Designing a minibinder for a Ruminococcus DUF1851 domain-containing protein

The target is a DUF1851 domain-containing protein from Ruminococcus: MLKDYVKFRDIDVSRIEQYKGRLPEELFDFWREFGLGTFYNGYLKAIDPNEYIELVQQSYFDGEVTIPIFATAFGDIITWEDNKYIGILKYRYQDSDIISTGFEDFFEEVEEGILDDDYFTIKKYNAAVKKYGELEYDECFGYVPLLALGGKESVKNLKKVKMREHIALIAELTDGI

The starting binder is: MRRSNRNSYSVRRGYKRVRAYRDDEGRLVAVIEDLDGGDREYFRVDDADSPSDAAKEIFEAYV

Every structure and outcome below is computed by a structural model, so the effects are plausible but have not been confirmed by measurement.

Problem. The first design mutates the binder from R to H at position 12 and K to R at position 56. In the first strand, R12 pairs its backbone with target I98 and S100 and forms a salt bridge with target D118. On the helix, K56 bridges to target D62, E81 and D82. What happens when both change?

Solution. The design is predicted to bind more weakly, so the start remains the incumbent, the best design so far. No reliable pose emerges. Histidine, shorter and mostly neutral, may miss target D118, but either mutation could be responsible.

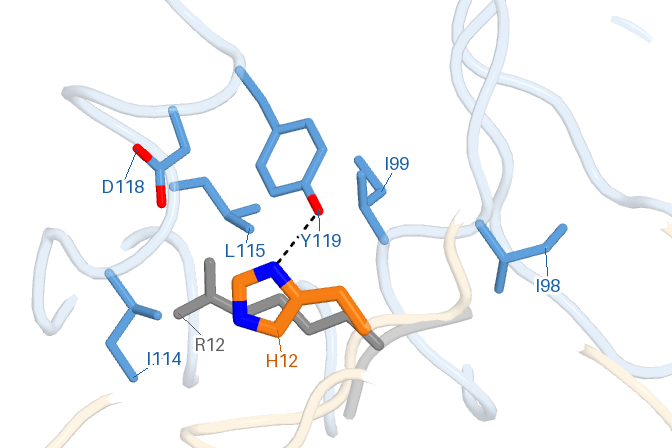
R to H at position 12, with the old side chain in gray, the new one in orange, and target I98, I99, I114, L115, D118 and Y119 in blue. Dashes in these pictures mark polar contacts in a single prediction; a bond that most other predictions lack is treated as absent in the text.

Problem. Binder S10 hydrogen bonds with target D97, and its strand neighbor V11 rests against target I98. How do S to Y at position 10 and V to W at position 11 fare?

Solution. Computed binding goes down sharply, and the binder's placement becomes uncertain. One or both large rings may crowd the pairing of binder and target strands.

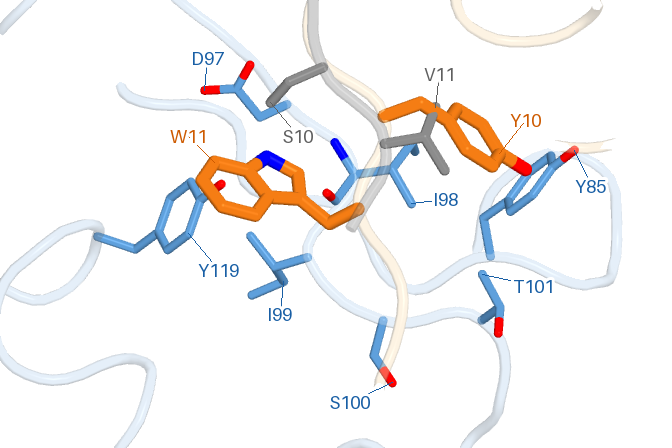
S to Y at position 10 and V to W at position 11, overlaid on the earlier pose near target Y85, D97, I98 and Y119.

Problem. Binder R12 pairs with the target strand, while S52, on the helix, touches target F61. What follows from R to P at position 12 with S to Q at position 52?

Solution. The pair is predicted to destabilize the complex greatly, leaving no dependable pose. Proline lacks the backbone NH used in strand pairing, a likely cost, though glutamine may contribute.

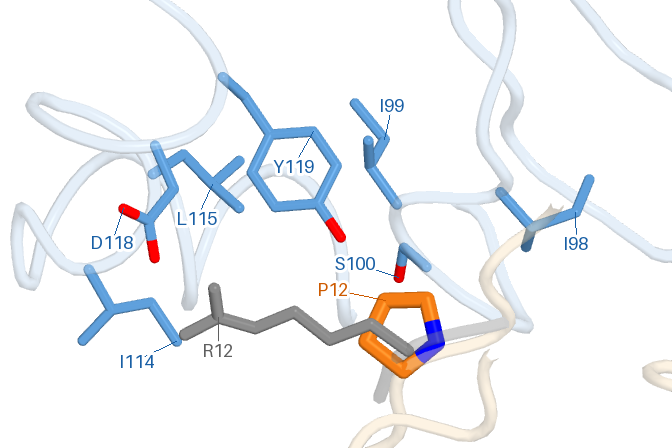
R to P at position 12, near target I98, S100, I114, D118 and Y119.

Problem. Binder Y9, in the first strand, lies against target F61, S96 and I98 and hydrogen bonds to target Y60 and E81. What does Y to F at position 9 do?

Solution. This design is predicted to bind far more tightly and becomes the incumbent. F9 loses the hydrogen bonds, keeps the packing and also touches target D97. The site probably suits a plain ring, with the hydroxyl costing more to take out of water than its bonds repay.

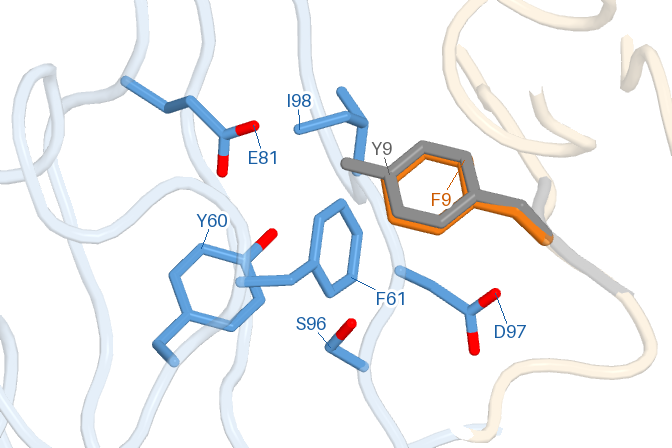
Y to F at position 9, among target Y60, F61, E81, S96, D97 and I98.

Problem. Binder S10 hydrogen bonds to the acidic target residue D97. How does S to K at position 10 compare?

Solution. Computed binding goes down, and serine stays. K10 forms a salt bridge with target D97 and preserves the backbone bonds, but binder R12 loses its packing against target Y119. An exposed salt bridge may gain too little to pay for restraining a flexible lysine.

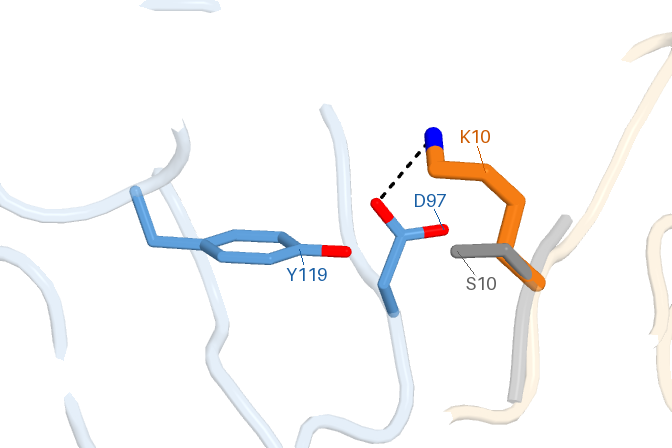
S to K at position 10, beside target D97 and Y119.

Problem. Binder N5, in a loop, has no stable contact, whereas F9 nestles among target F61, S96, D97 and I98. What comes of N to S at position 5 and F to V at position 9?

Solution. The design is predicted to bind much worse, with no trustworthy pose. Valine is hydrophobic but probably too small to replace the ring, although the loop mutation is not separated out.

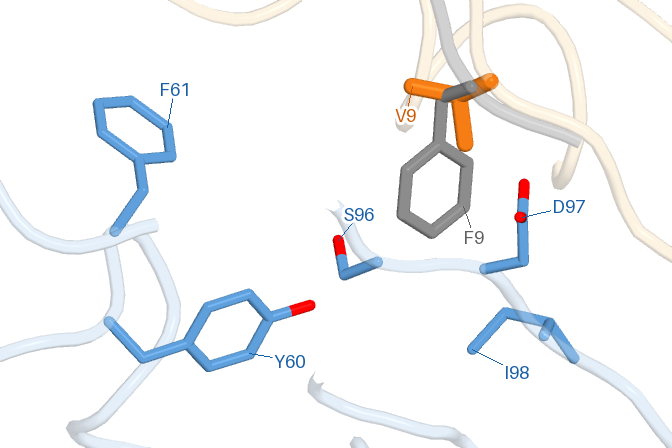
F to V at position 9, with target Y60, F61, S96, D97 and I98.

Problem. In the same binder loop, S4 leans on target F61 and R6 only grazes it. What is the effect of S to E at position 4 and R to S at position 6?

Solution. Together they are predicted to stabilize the complex, and both join the incumbent. E4 still touches target F61, and S6 hydrogen bonds to target D95. Binder N5 now bonds to the backbone of target D175 and G176 and contacts I177. The loop seems to settle better, though neither mutation alone can claim the credit.

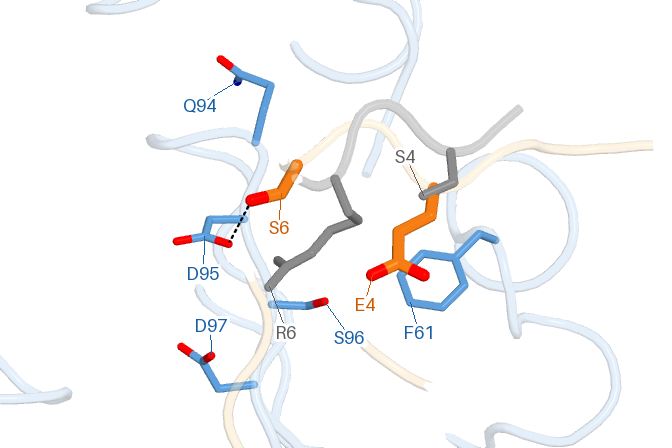
S to E at position 4 and R to S at position 6, near target F61, Q94, D95, S96 and D97.

Problem. Binder S6 and S10 hydrogen bond to target D95 and D97, respectively. What if both become positive, through S to R at position 6 and S to K at position 10?

Solution. The result is predicted to bind more weakly. Both salt bridges form, but binder R12 loses its packing against target I99 and Y119, and binder R17 loses its bridge to target D118. Those losses may outweigh the new charge pairs.

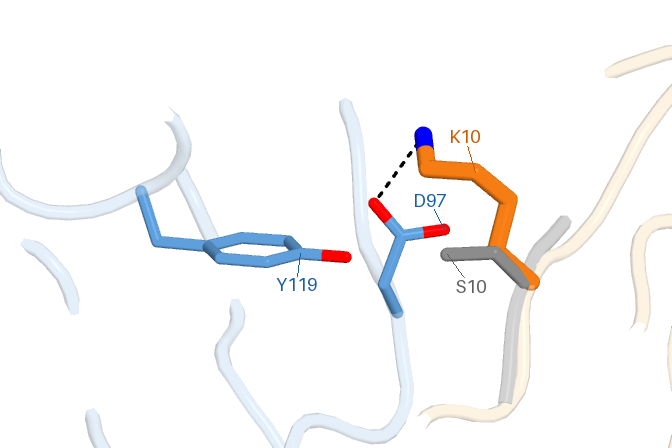
S to K at position 10, with target D97 and Y119.

Problem. Binder V11 contacts target I98, and binder S52 contacts target F61. How does the complex respond to V to W at position 11 and S to E at position 52?

Solution. Computed binding falls steeply, and the model cannot place the binder with confidence. Tryptophan may be too bulky, or glutamate may be repelled by target D62 and E81.

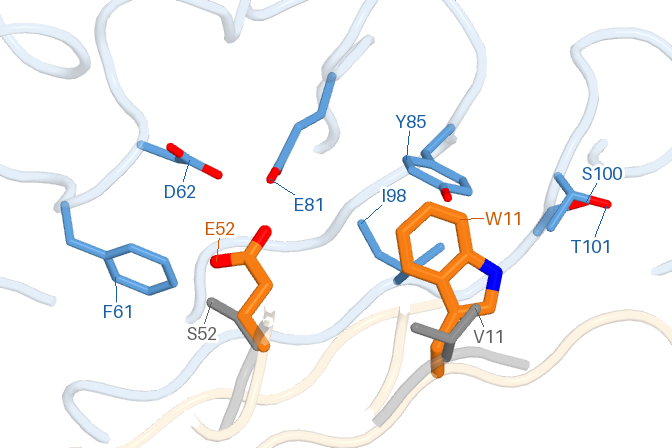
V to W at position 11 and S to E at position 52, overlaid on the earlier pose near target F61, D62, E81, Y85 and I98.

Problem. With E4 and S6 in the binder's loop, S10 still hydrogen bonds to target D97. What does S to K at position 10 do alone in this setting?

Solution. It is predicted to bind worse, and the incumbent stands. K10 bridges to target D97 and touches Y119, but also approaches the target's positive K90. That repulsion may offset the attraction.

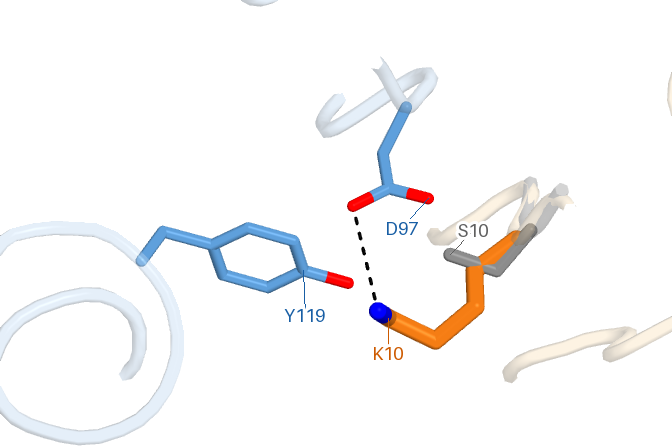
S to K at position 10, next to target D97 and Y119.

Problem. Binder F9 sits against target F61 and I98, while the binder's R12 side chain reaches target I99, I114, D118 and Y119. What results from F to Q at position 9 and R to A at position 12?

Solution. The mutations are predicted to destabilize the complex severely. Q9 hydrogen bonds to target S96 but loses the ring's packing, and A12 keeps only its backbone bonds. Strand pairing apparently needs side chains to support it.

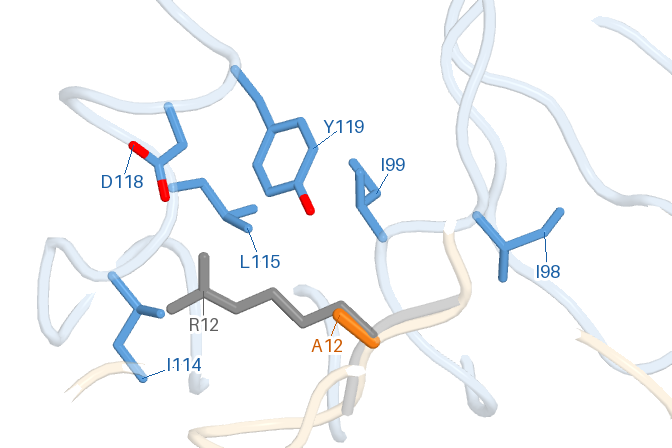
R to A at position 12, facing target I98, I99, I114, L115, D118 and Y119.

Problem. Binder N5 holds the target's tail at D175, G176 and I177, and binder S52 meets target F61. Where do N to S at position 5 and S to V at position 52 lead?

Solution. Computed binding goes down by a wide margin. Neither new residue keeps a stable contact, and binder E4 and F9 both lose touch with target F61. Packing around that ring seems to depend on several residues together.

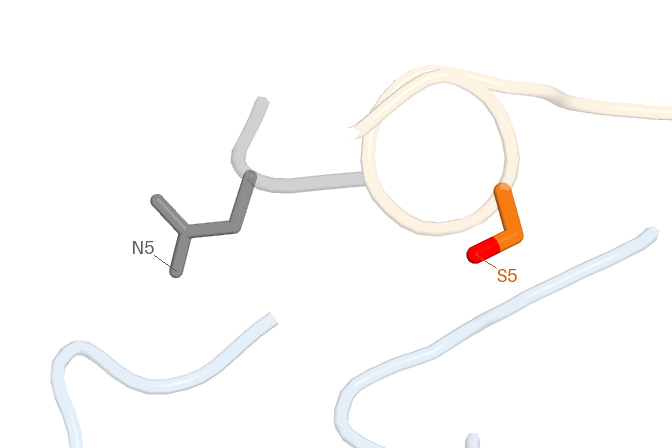
N to S at position 5, with the old binder overlaid on the new pose and no target residue near enough to draw.

Problem. Binder N5 contacts the target's tail, and binder F9 lies by target F61 and I98. What if the ring changes places, with N to Y at position 5 and F to T at position 9?

Solution. This design is predicted to bind far more weakly, and its pose is unresolved. A ring in the loop probably cannot replace one in the strand, and it may bring a cost of its own.

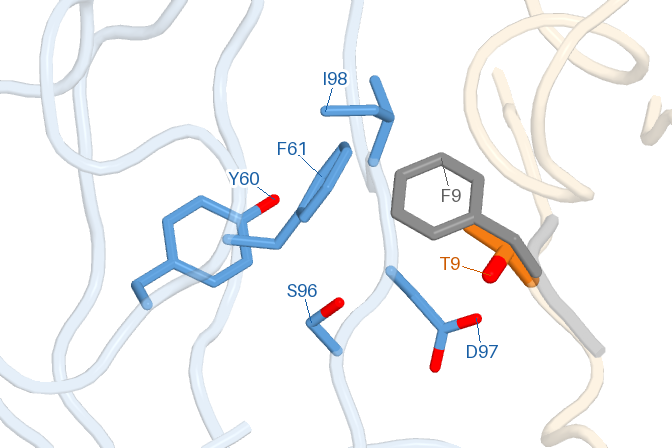
F to T at position 9, among target Y60, F61, S96, D97 and I98.

Problem. Binder S10 bonds to target D97, and R17, in the binder's second strand, forms a salt bridge with target D118. How do S to K at position 10 and R to Q at position 17 fare?

Solution. Computed binding goes up, and both mutations enter the incumbent. K10 bridges to target D97, while Q17 has no lasting contact. Lysine alone is unfavorable on the same background, so Q17 makes the difference, at least alongside K10. The contacts do not explain why, though removing a positive charge may ease repulsion within the binder.

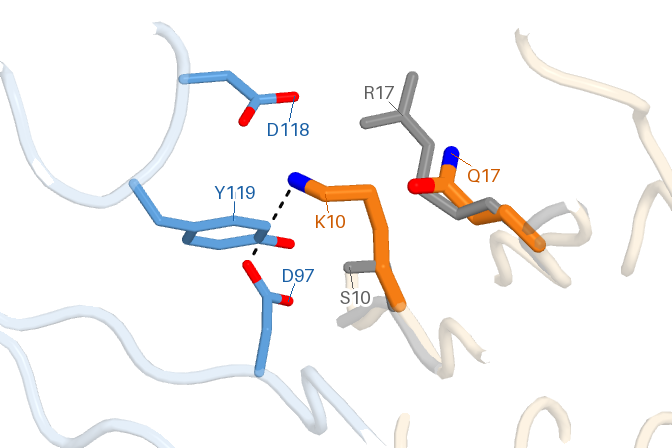
S to K at position 10 and R to Q at position 17, with target D97, D118 and Y119.

Problem. Binder N5 now only brushes target D175, while E60, on the helix, bridges to target K84 and hydrogen bonds to Y85. What do N to S at position 5 and E to D at position 60 bring?

Solution. The design is predicted to bind worse. D60 keeps the same partners and S5 touches target F61 and I177, but binder R2 loses its bond to the backbone of target D175. A shifted loop or the shorter acid could be the cause.

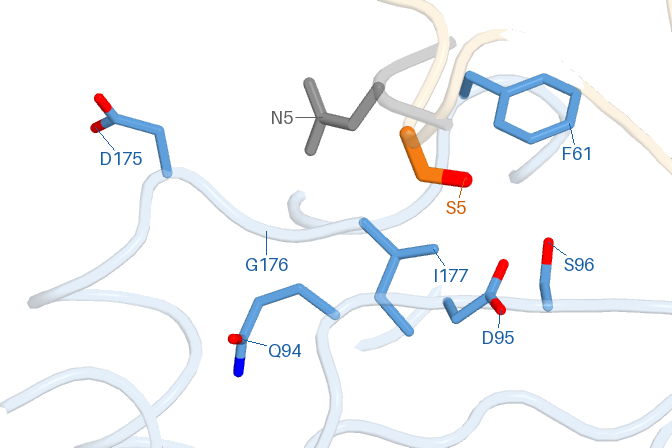
N to S at position 5, near target F61, D95, D175, G176 and I177.

Problem. Binder K10 lies along target D97 and pairs with its charge. What is the effect of K to Y at position 10?

Solution. The mutation is predicted to destabilize the complex markedly, and no convincing pose remains. Tyrosine cannot form the salt bridge, but neither can the tolerated serine, so the rigid ring's bulk is the likelier problem.

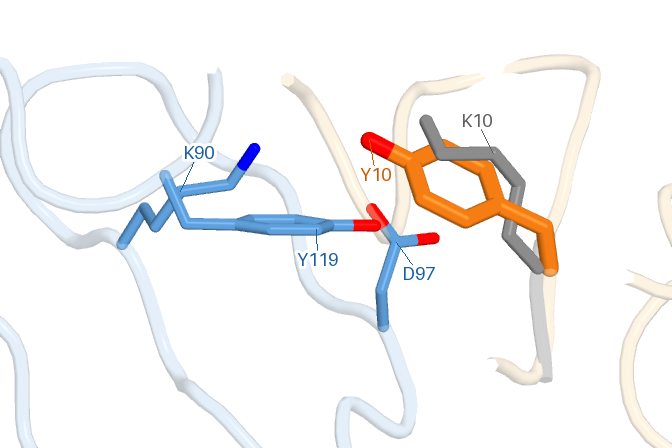
K to Y at position 10, overlaid on the earlier pose beside target K90, D97 and Y119.

Problem. In the binder's opening loop, R2 bonds to the backbone of target Q58 and D175 and rests on S59, Y60 and F61. Binder K56 faces target D62, E81 and D82. What follows from R to I at position 2 and K to E at position 56?

Solution. Computed binding drops a long way, with no reliable placement. Glutamate among acids is probably repelled, and isoleucine lacks arginine's hydrogen bond donors, so both may contribute.

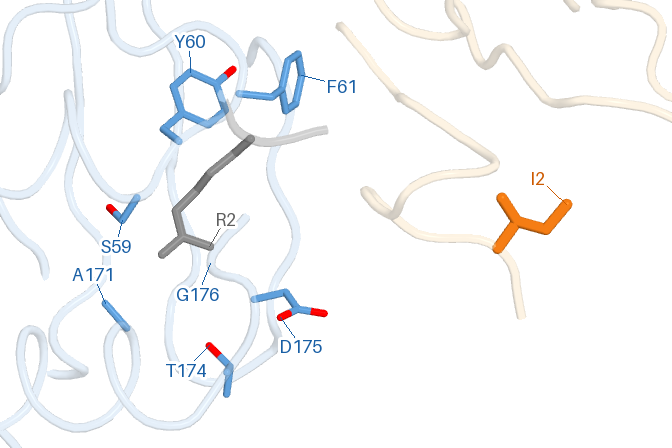
R to I at position 2, overlaid on the earlier pose near target S59, Y60, F61 and D175.

Problem. Binder N5 grazes target D175, and binder K56 lies across target Y85 to reach the acidic cluster. What about N to F at position 5 with K to V at position 56?

Solution. This design is predicted to bind much more weakly, and it adopts a different pose. F5 finds no stable partner, while V56 touches target Y85 and I98. Nonpolar packing seems a poor substitute for the salt bridges, though F5 may share the blame.

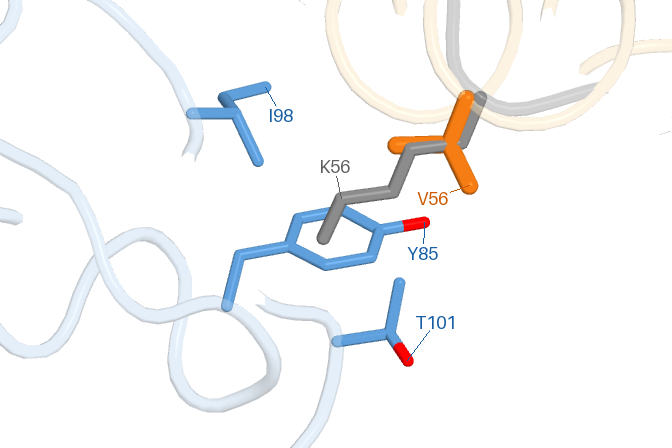
K to V at position 56, with the old binder overlaid on the new pose near target Y85, I98 and T101.

Problem. Binder K10 bridges to target D97, and Y15, in the loop after the first strand, covers target I114. How do K to S at position 10 and Y to N at position 15 compare?

Solution. Computed binding goes down, so the incumbent is unchanged. S10 keeps only its backbone bonds and N15 has no persistent contact, although binder S6 regains its bond to target D95. Losing the salt bridge, the hydrophobic cover or both probably explains the decline.

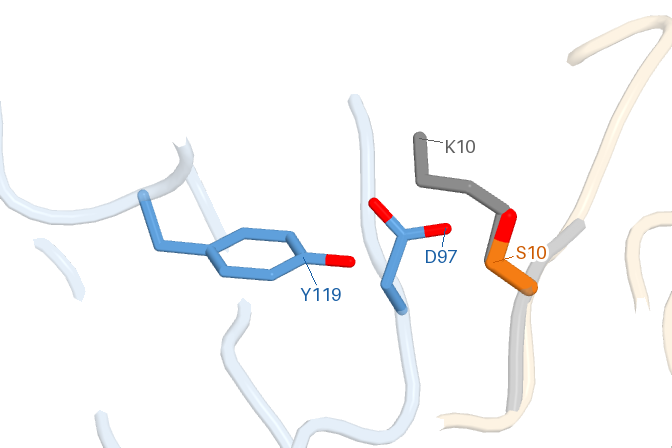
K to S at position 10, beside target D97 and Y119.

The best design overall carries S to E at position 4, R to S at position 6, Y to F at position 9, S to K at position 10 and R to Q at position 17. It has a confidently modelled interface and is predicted to bind far more tightly than the start.

Its sequence is: MRRENSNSFKVRRGYKQVRAYRDDEGRLVAVIEDLDGGDREYFRVDDADSPSDAAKEIFEAYV

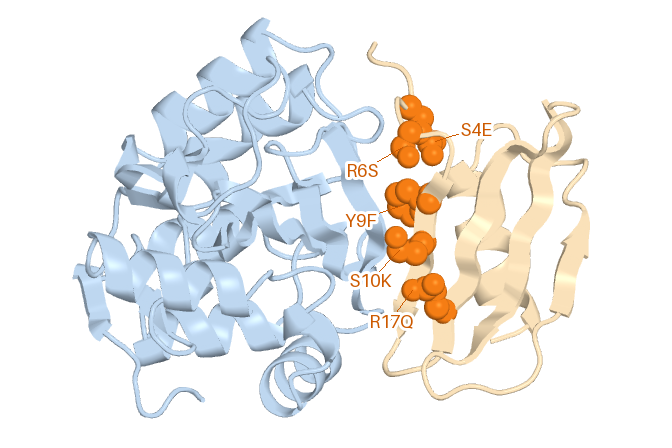
The whole final complex, with the target in pale blue, the binder in pale orange and the side chains that differ from the start as orange spheres.

The predictions favor a binder strand that pairs with target I98 and S100, supported by well-fitted side chains. The clearest preference is phenylalanine at position 9, against target F61 and I98. Valine at 11 and arginine at 12, reaching target D118 and Y119, also appear to matter, though they are only changed in combinations. At position 10, lysine is favored when 17 is glutamine, and serine when 17 is arginine.

Around that strand, the favored binders keep a small serine at 52 beside target F61, lysine at 56 for target D62, E81 and D82, and glutamate at 60 for target K84 and Y85. In the binder's loops, Y15 covers target I114, while R2 and E4, accompanied by S6, lie against target F61.

The predictions disfavor designs with large rings at binder positions 10 or 11, proline in the pairing strand, small or polar residues at 9, or an acidic or nonpolar residue at 56. They also caution against adding positive charge simply because a target acid lies nearby.